Mutations in a minibinder against the YdaS antitoxin

The target is the YdaS antitoxin of the YdaST toxin-antitoxin system from Sphingomonas.

Target sequence: MEIASPSASLKTAVLKLGSQSAFARLCGVSQTAVWKWLQSAKRLPAEHVLKVERATGISKHLLRPDIYPETEEVIAEAAAVDCNRSAVFQKTASL

Starting minibinder sequence: SKEMISAIMSTLYSILERIERAIRRLEERGEYSGPGGEIRRTLKSIKEIIEDILDYLFKEYMAQ

The two are predicted to dock like this:
């Protein structure tokens, strides 16, 4: 529960930035809004997820797994790599 | 206790919201100088103190 929950990930993100005030400044909101997220919503609002991931290194898949399911990222990454390698190798091999 | 710290923080956030509203009202009236400007700067100073207290209480809350 604590390891993978959006609530635990949000708490870790706030601690990583050092304070609620620092986290609020990152997100462009009040400290009150951050406190309400921690106590009531128990998750980070969608519009802040990528910004928080960039600043803290905590994955968007942990912050909001309902928006960023891990399966879609893995599939997209694998498809992009396979496509690029196949095209490159075919061109060089057919000299 | 965690519940006690949470209750104190919620009260301080309510006070902070009132202060922020007062500051906004002064800024909307253009009161950046004179007596209104002095009140505005005083409210901002109090806001900063409350924010520092809240940051301390958050660390205590997470340590519970």

All structures here are predicted, and every binding outcome is computed from their interfaces rather than measured.

The first candidate, D55L, is predicted to reduce affinity. It replaces a carboxylate on the binder's second helix with a hydrophobic side chain. Neither it nor the starting design docks reliably, so contacts cannot explain the loss. The starting design remains the parent, the best design so far, on which each candidate is built.

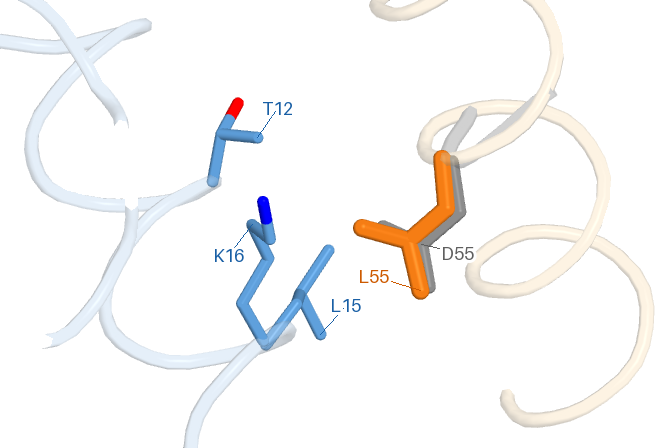
D55L near target T12, L15 and K16, with the old binder superposed on the new pose, the old side chain gray, the new one orange and target residues blue. Each close-up shows one of several predicted models, with close polar atoms joined by dashes; some don't hold up in repeat predictions, and the text doesn't count them.

The Y13F/F58T variant is modelled as binding less tightly than the parent. It removes a hydroxyl from helix 1 and trades an aromatic ring on helix 2 for a small polar group. With the pose still uncertain, neither change can be tied to a contact.

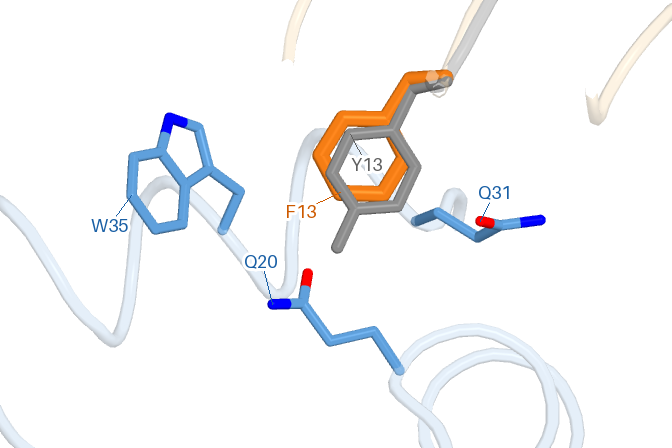
Y13F near target Q20, Q31 and W35, with the old binder superposed on the new pose.

For F58L/Y61N, predicted affinity declines. Helix 2 loses two aromatic side chains. This candidate shares the loss of binder F58 with the previous one, which hints that the ring is useful, but each carries another mutation and neither has a dependable pose.

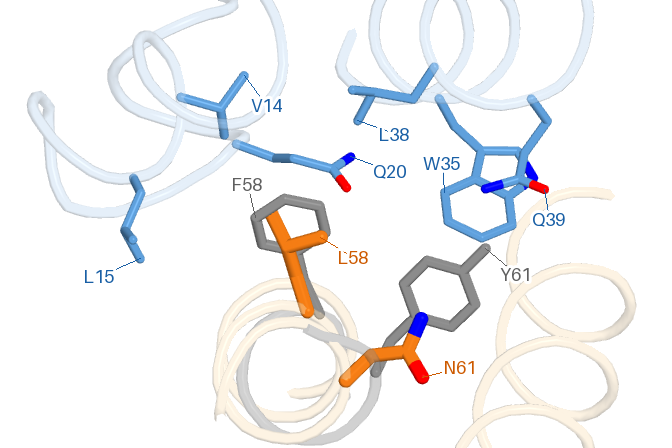
F58L/Y61N with target V14, L15, Q20, W35, L38 and Q39.

Y13F/E51K comes out as roughly neutral for computed affinity. The binder tolerates losing the tyrosine hydroxyl together with a charge reversal on helix 2, although opposing effects could be cancelling. Its placement remains unresolved, and the parent stays.

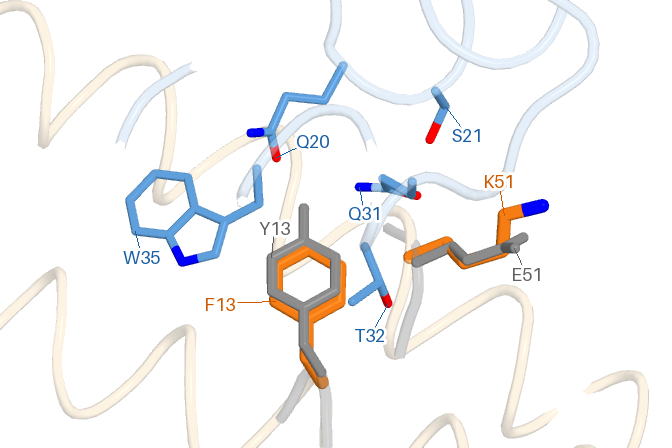
Y13F/E51K with target Q20, S21, Q31, T32 and W35.

The E48S variant is expected to bind about as tightly as the parent. Shortening this helix 2 side chain and removing its charge does not settle the docking, and the mutation is not kept.

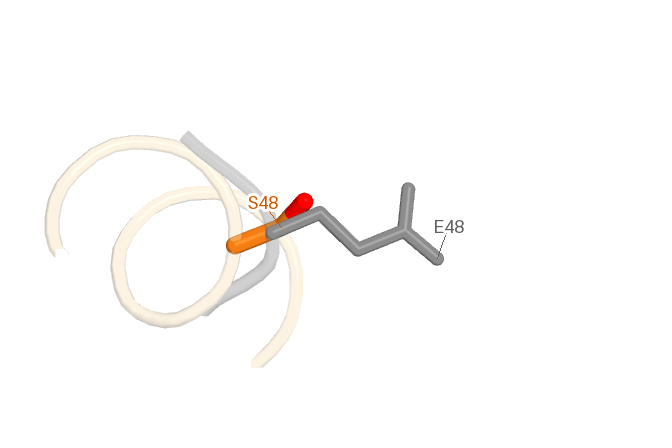
E48S, with no target residue near enough to be drawn.

With M9D, modelled affinity falls. A flexible hydrophobic residue on helix 1 becomes a short, charged one that is generally less favorable in helices. Either property could matter, but there are no trustworthy contacts to judge from.

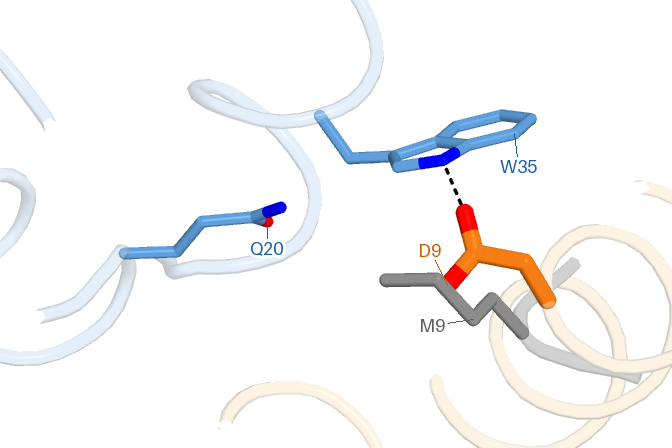
M9D with target Q20 and W35.

S6K/K59N is predicted to enhance affinity, and it becomes the parent. The binder now has a well-defined pose, in which its K6 on helix 1 hydrogen bonds to target Q39, while its N59 on helix 2 only grazes target L15 and G18. Lysine reaches farther than serine, so that bond is a plausible contributor, but removing the lysine at 59 may also help.

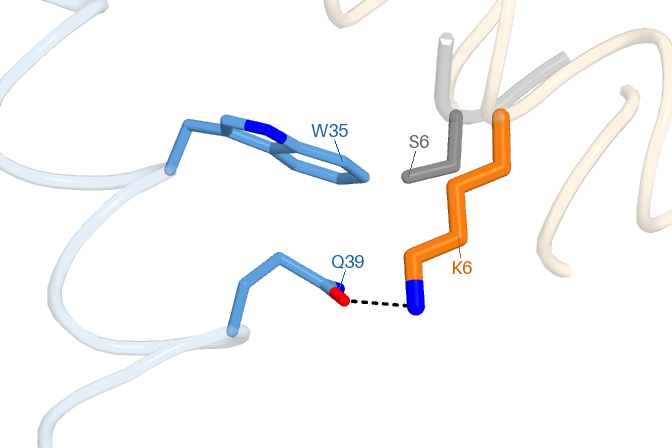
S6K with target W35 and Q39.

The L16K/D55N variant is computed to bind far less tightly than this parent. Binder L16 only brushes target T32, but binder D55 lies against target S19 and S21, hydrogen bonding to the backbone of Q20 and S21 as well as to S21 and Q31. A carboxylate suits this spot, where a target helix begins and backbone amides typically need acceptors. Neutral asparagine may serve less well, though the lysine could also contribute to the loss of a defined pose.

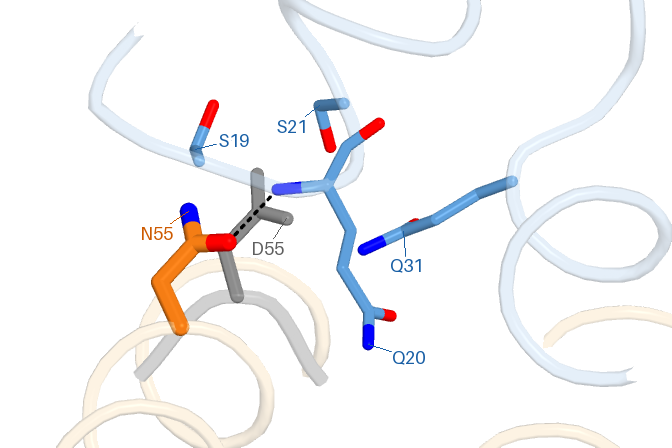
D55N with target S19, Q20, S21 and Q31.

For S33E/F58W, predicted affinity declines and the docking becomes uncertain. In the parent, binder S33 lies in a loop without lasting target contact, while F58 nestles among target V14, L15, Q20, W35 and L38. The larger indole may fit that mostly hydrophobic patch poorly in this parent, but its effect cannot be separated from the new loop charge.

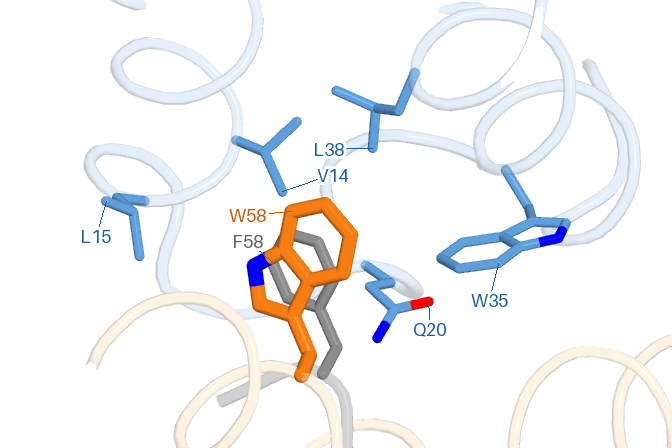
F58W with target V14, L15, Q20, W35 and L38.

D55F/F58S is strongly affinity-reducing in the prediction. Phenylalanine cannot make the hydrogen bonds of binder D55, and serine is too small and polar to cover the patch beneath F58. Losing polar and hydrophobic anchors together would explain why no reliable pose remains.

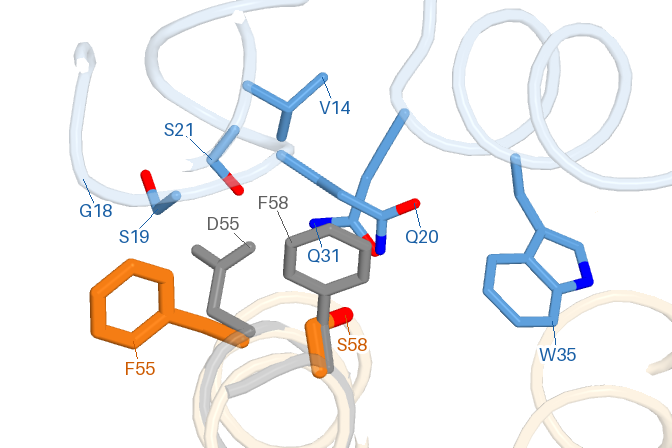
D55F/F58S superposed on the earlier design's pose, with target V14, S19, Q20, S21, Q31 and W35.

The M9R/E20G variant is expected to bind much more weakly than the parent, and its placement is unresolved. Binder M9 rests on target W35 in the parent, whereas E20 just reaches target S30 and T32. Arginine puts a charge at a nonpolar contact, and glycine may loosen helix 1, so either could be responsible.

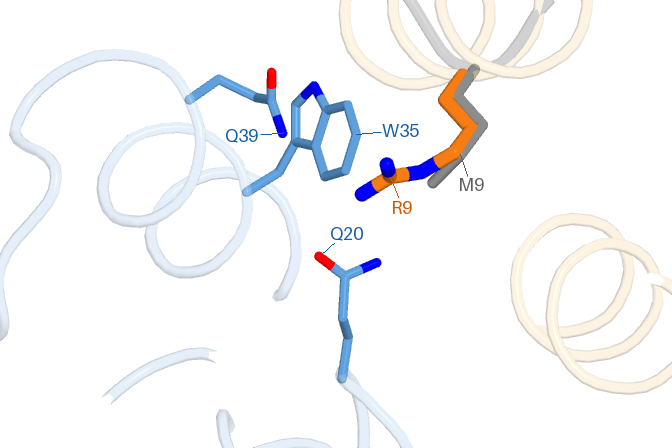
M9R superposed on the earlier design's pose, with target Q20, W35 and Q39.

With Y13F/F58W, computed affinity drops. The parent's Y13 lies against target Q31, T32 and W35 and hydrogen bonds to Q20 and Q31. Phenylalanine gives up the hydroxyl while tryptophan adds bulk at the hydrophobic patch. The candidate docks too uncertainly to show which matters more.

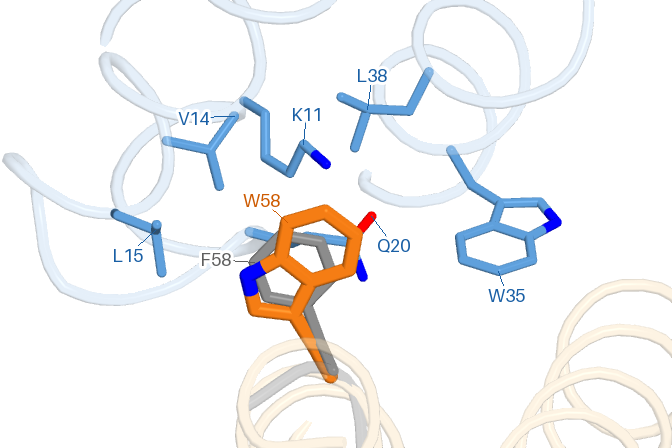
F58W with target K11, V14, L15, Q20, W35 and L38.

L54N is predicted to enhance affinity greatly, and it is carried forward. On binder helix 2, leucine merely leans on target Q31, whereas asparagine hydrogen bonds to it. Elsewhere, binder E20 gains a hydrogen bond to target T32, and binder E51 now packs against Q31. This single mutation earns the credit, probably because an amide partner suits the glutamine and lets both helices seat better.

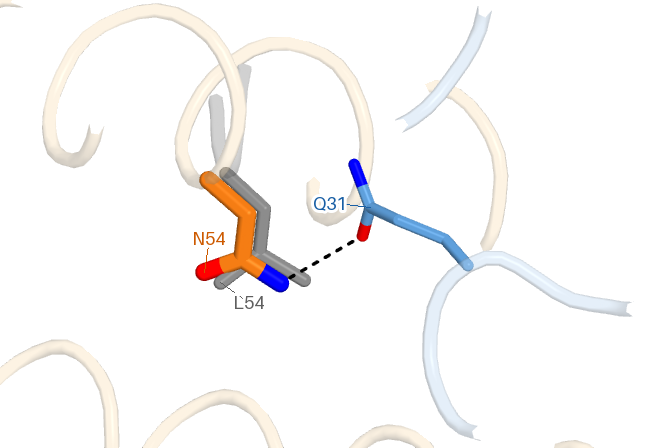
L54N with target Q31.

The Y13L variant is modelled as binding far less tightly than the new parent. Leucine still touches target Q31 and W35 but loses the packing with T32 and the hydrogen bonds to Q20 and Q31. Other contacts shift too: binder K6 and F58 pick up target W35, F58 leaves target L15, and E20 loses its bond to T32. The broad ring at 13 appears to help position the binder as a whole.

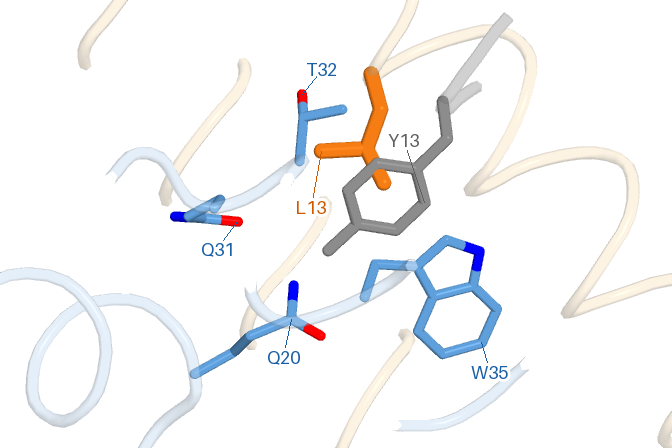
Y13L with target Q20, Q31, T32 and W35.

For Y13F/F58W, now made on the parent carrying N54, predicted affinity improves, and both mutations are kept. Binder F13 retains the packing against target Q31, T32 and W35 without tyrosine's hydrogen bonds. Binder W58 keeps target V14, Q20 and L38 and exchanges L15 for K11. Neither mutation is isolated, but the same pair is unfavorable when the binder has L54. Perhaps N54, by giving Q31 another polar partner, makes the hydroxyl dispensable, or seats helix 2 so that the indole fits.

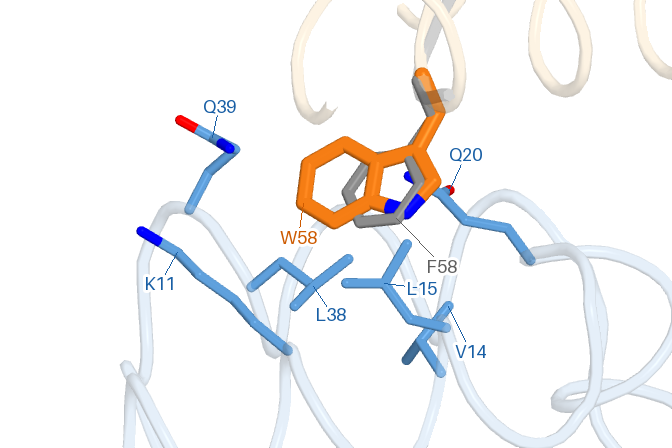
F58W with target K11, V14, L15, Q20, L38 and Q39.

N54R sharply reduces computed affinity. It removes the asparagine that hydrogen bonds to target Q31, and the binder no longer has a dependable pose. Arginine can also donate hydrogen bonds, so polarity alone seems insufficient; its length or charge probably does not suit this site.

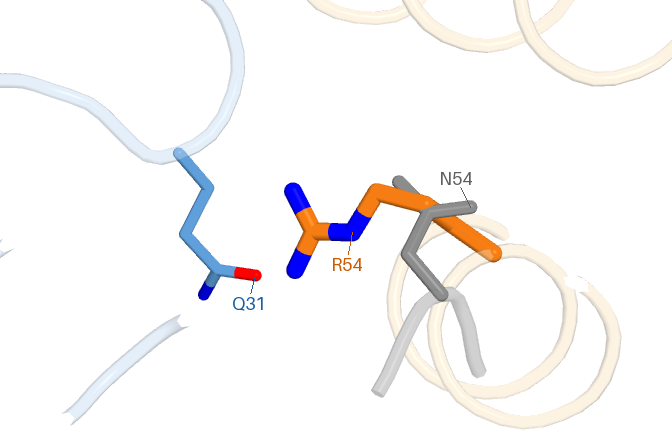
N54R with target Q31.

The F13H/L16Q variant is predicted to bind less tightly than the parent. Histidine keeps the ring contacts with target Q31, T32 and W35 and adds a hydrogen bond to T32, but binder E20 loses its own bond to that threonine. Binder Q16, like the leucine, only skims Q31 and T32. The new bond may simply displace an existing one, while the smaller ring or the loss of leucine could weaken packing.

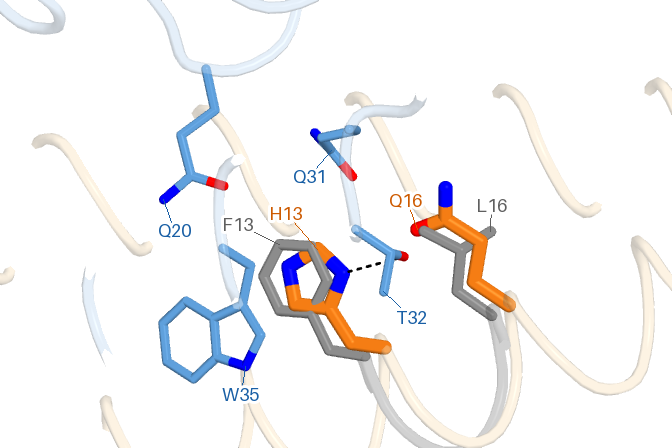
F13H/L16Q with target Q20, Q31, T32 and W35.

For F13L/E17D, modelled affinity falls steeply and the pose becomes uncertain. The parent's E17, on helix 1, packs against target T32 and forms a salt bridge with target K36, which the shorter aspartate may struggle to reach. Leucine also removes the ring lying across Q31, T32 and W35. That agrees with Y13L, and leaves the cost of E17D alone unknown.

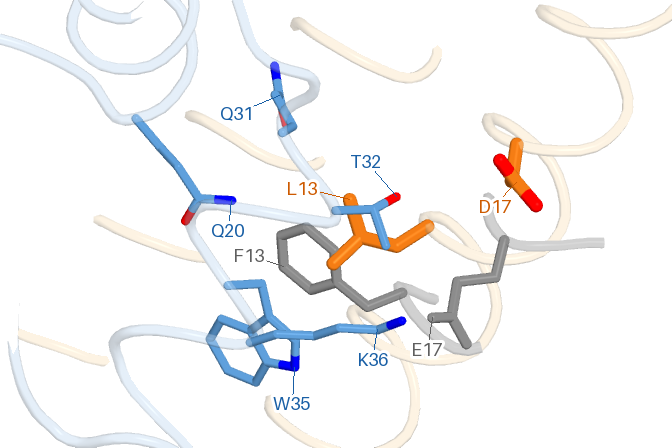
F13L/E17D with target Q20, Q31, T32, W35 and K36.

K6Y/W58T is predicted to be strongly affinity-reducing. Binder Y6 lies against target W35 and Q39 but lacks lysine's hydrogen bond to Q39. Binder T58 retains only Q20, giving up target K11, V14 and L38, while binder N54 gains packing with Q31. Uncovering the hydrophobic patch is a likely cause, although the change at 6 may share in it.

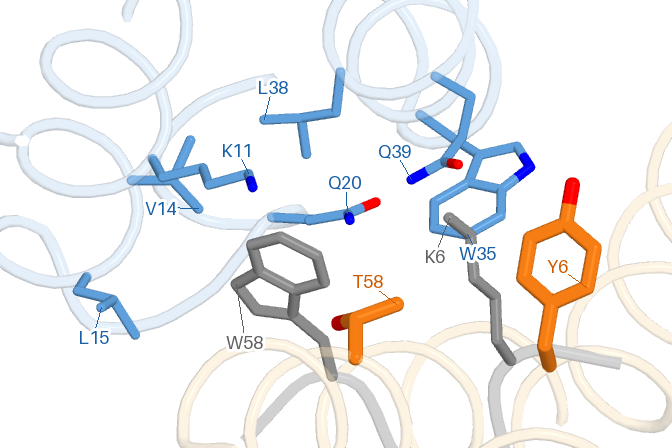
K6Y/W58T with target K11, V14, L15, Q20, W35, L38 and Q39.

The best design overall is S6K/Y13F/L54N/F58W/K59N, which has a confidently modelled interface and is predicted to bind far better than the start.

Final sequence: SKEMIKAIMSTLFSILERIERAIRRLEERGEYSGPGGEIRRTLKSIKEIIEDINDYLWNEYMAQ

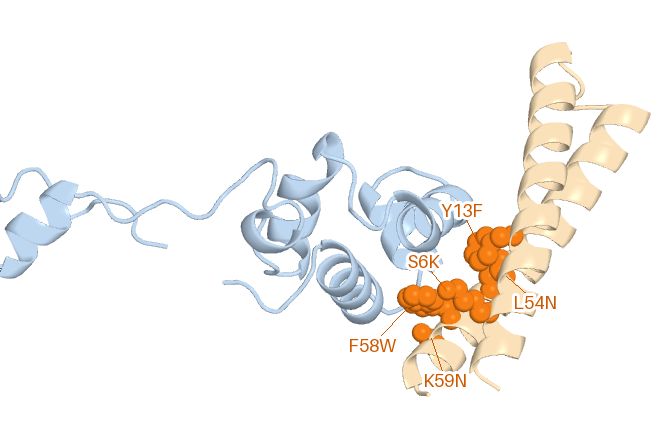
The final complex, with the target pale blue, the binder pale orange and side chains that differ from the start as orange spheres.

The predictions favor a binder that meets this target with short polar side chains flanked by aromatic rings. On helix 2, position 54 prefers asparagine to leucine or arginine as a partner for target Q31, the clearest single gain. Beside it, D55 bonds to the target helix start at Q20 and S21, and every candidate replacing it fares worse. Position 58 appears to need a large aromatic against target V14, Q20 and L38, with tryptophan favored only in the company of F13 and N54. Binder E51 adds packing and a backbone hydrogen bond with Q31, and the untested M62 covers target K11 and L15.

On helix 1, the predictions favor phenylalanine or tyrosine at 13, lying across target Q31, T32 and W35. Around it, binder M9 supplies nonpolar contact with W35, and the long side chains of K6, E17 and E20 reach target Q39, K36 and T32 respectively, though evidence for those three comes from paired mutations. The changes to avoid are leucine at 13, smaller nonaromatic residues at 58, a charge at 9, a long cation at 54 and loss of the carboxylate at 55. These preferences depend on one another, since the F13 and W58 pair improves predicted binding only once asparagine faces Q31.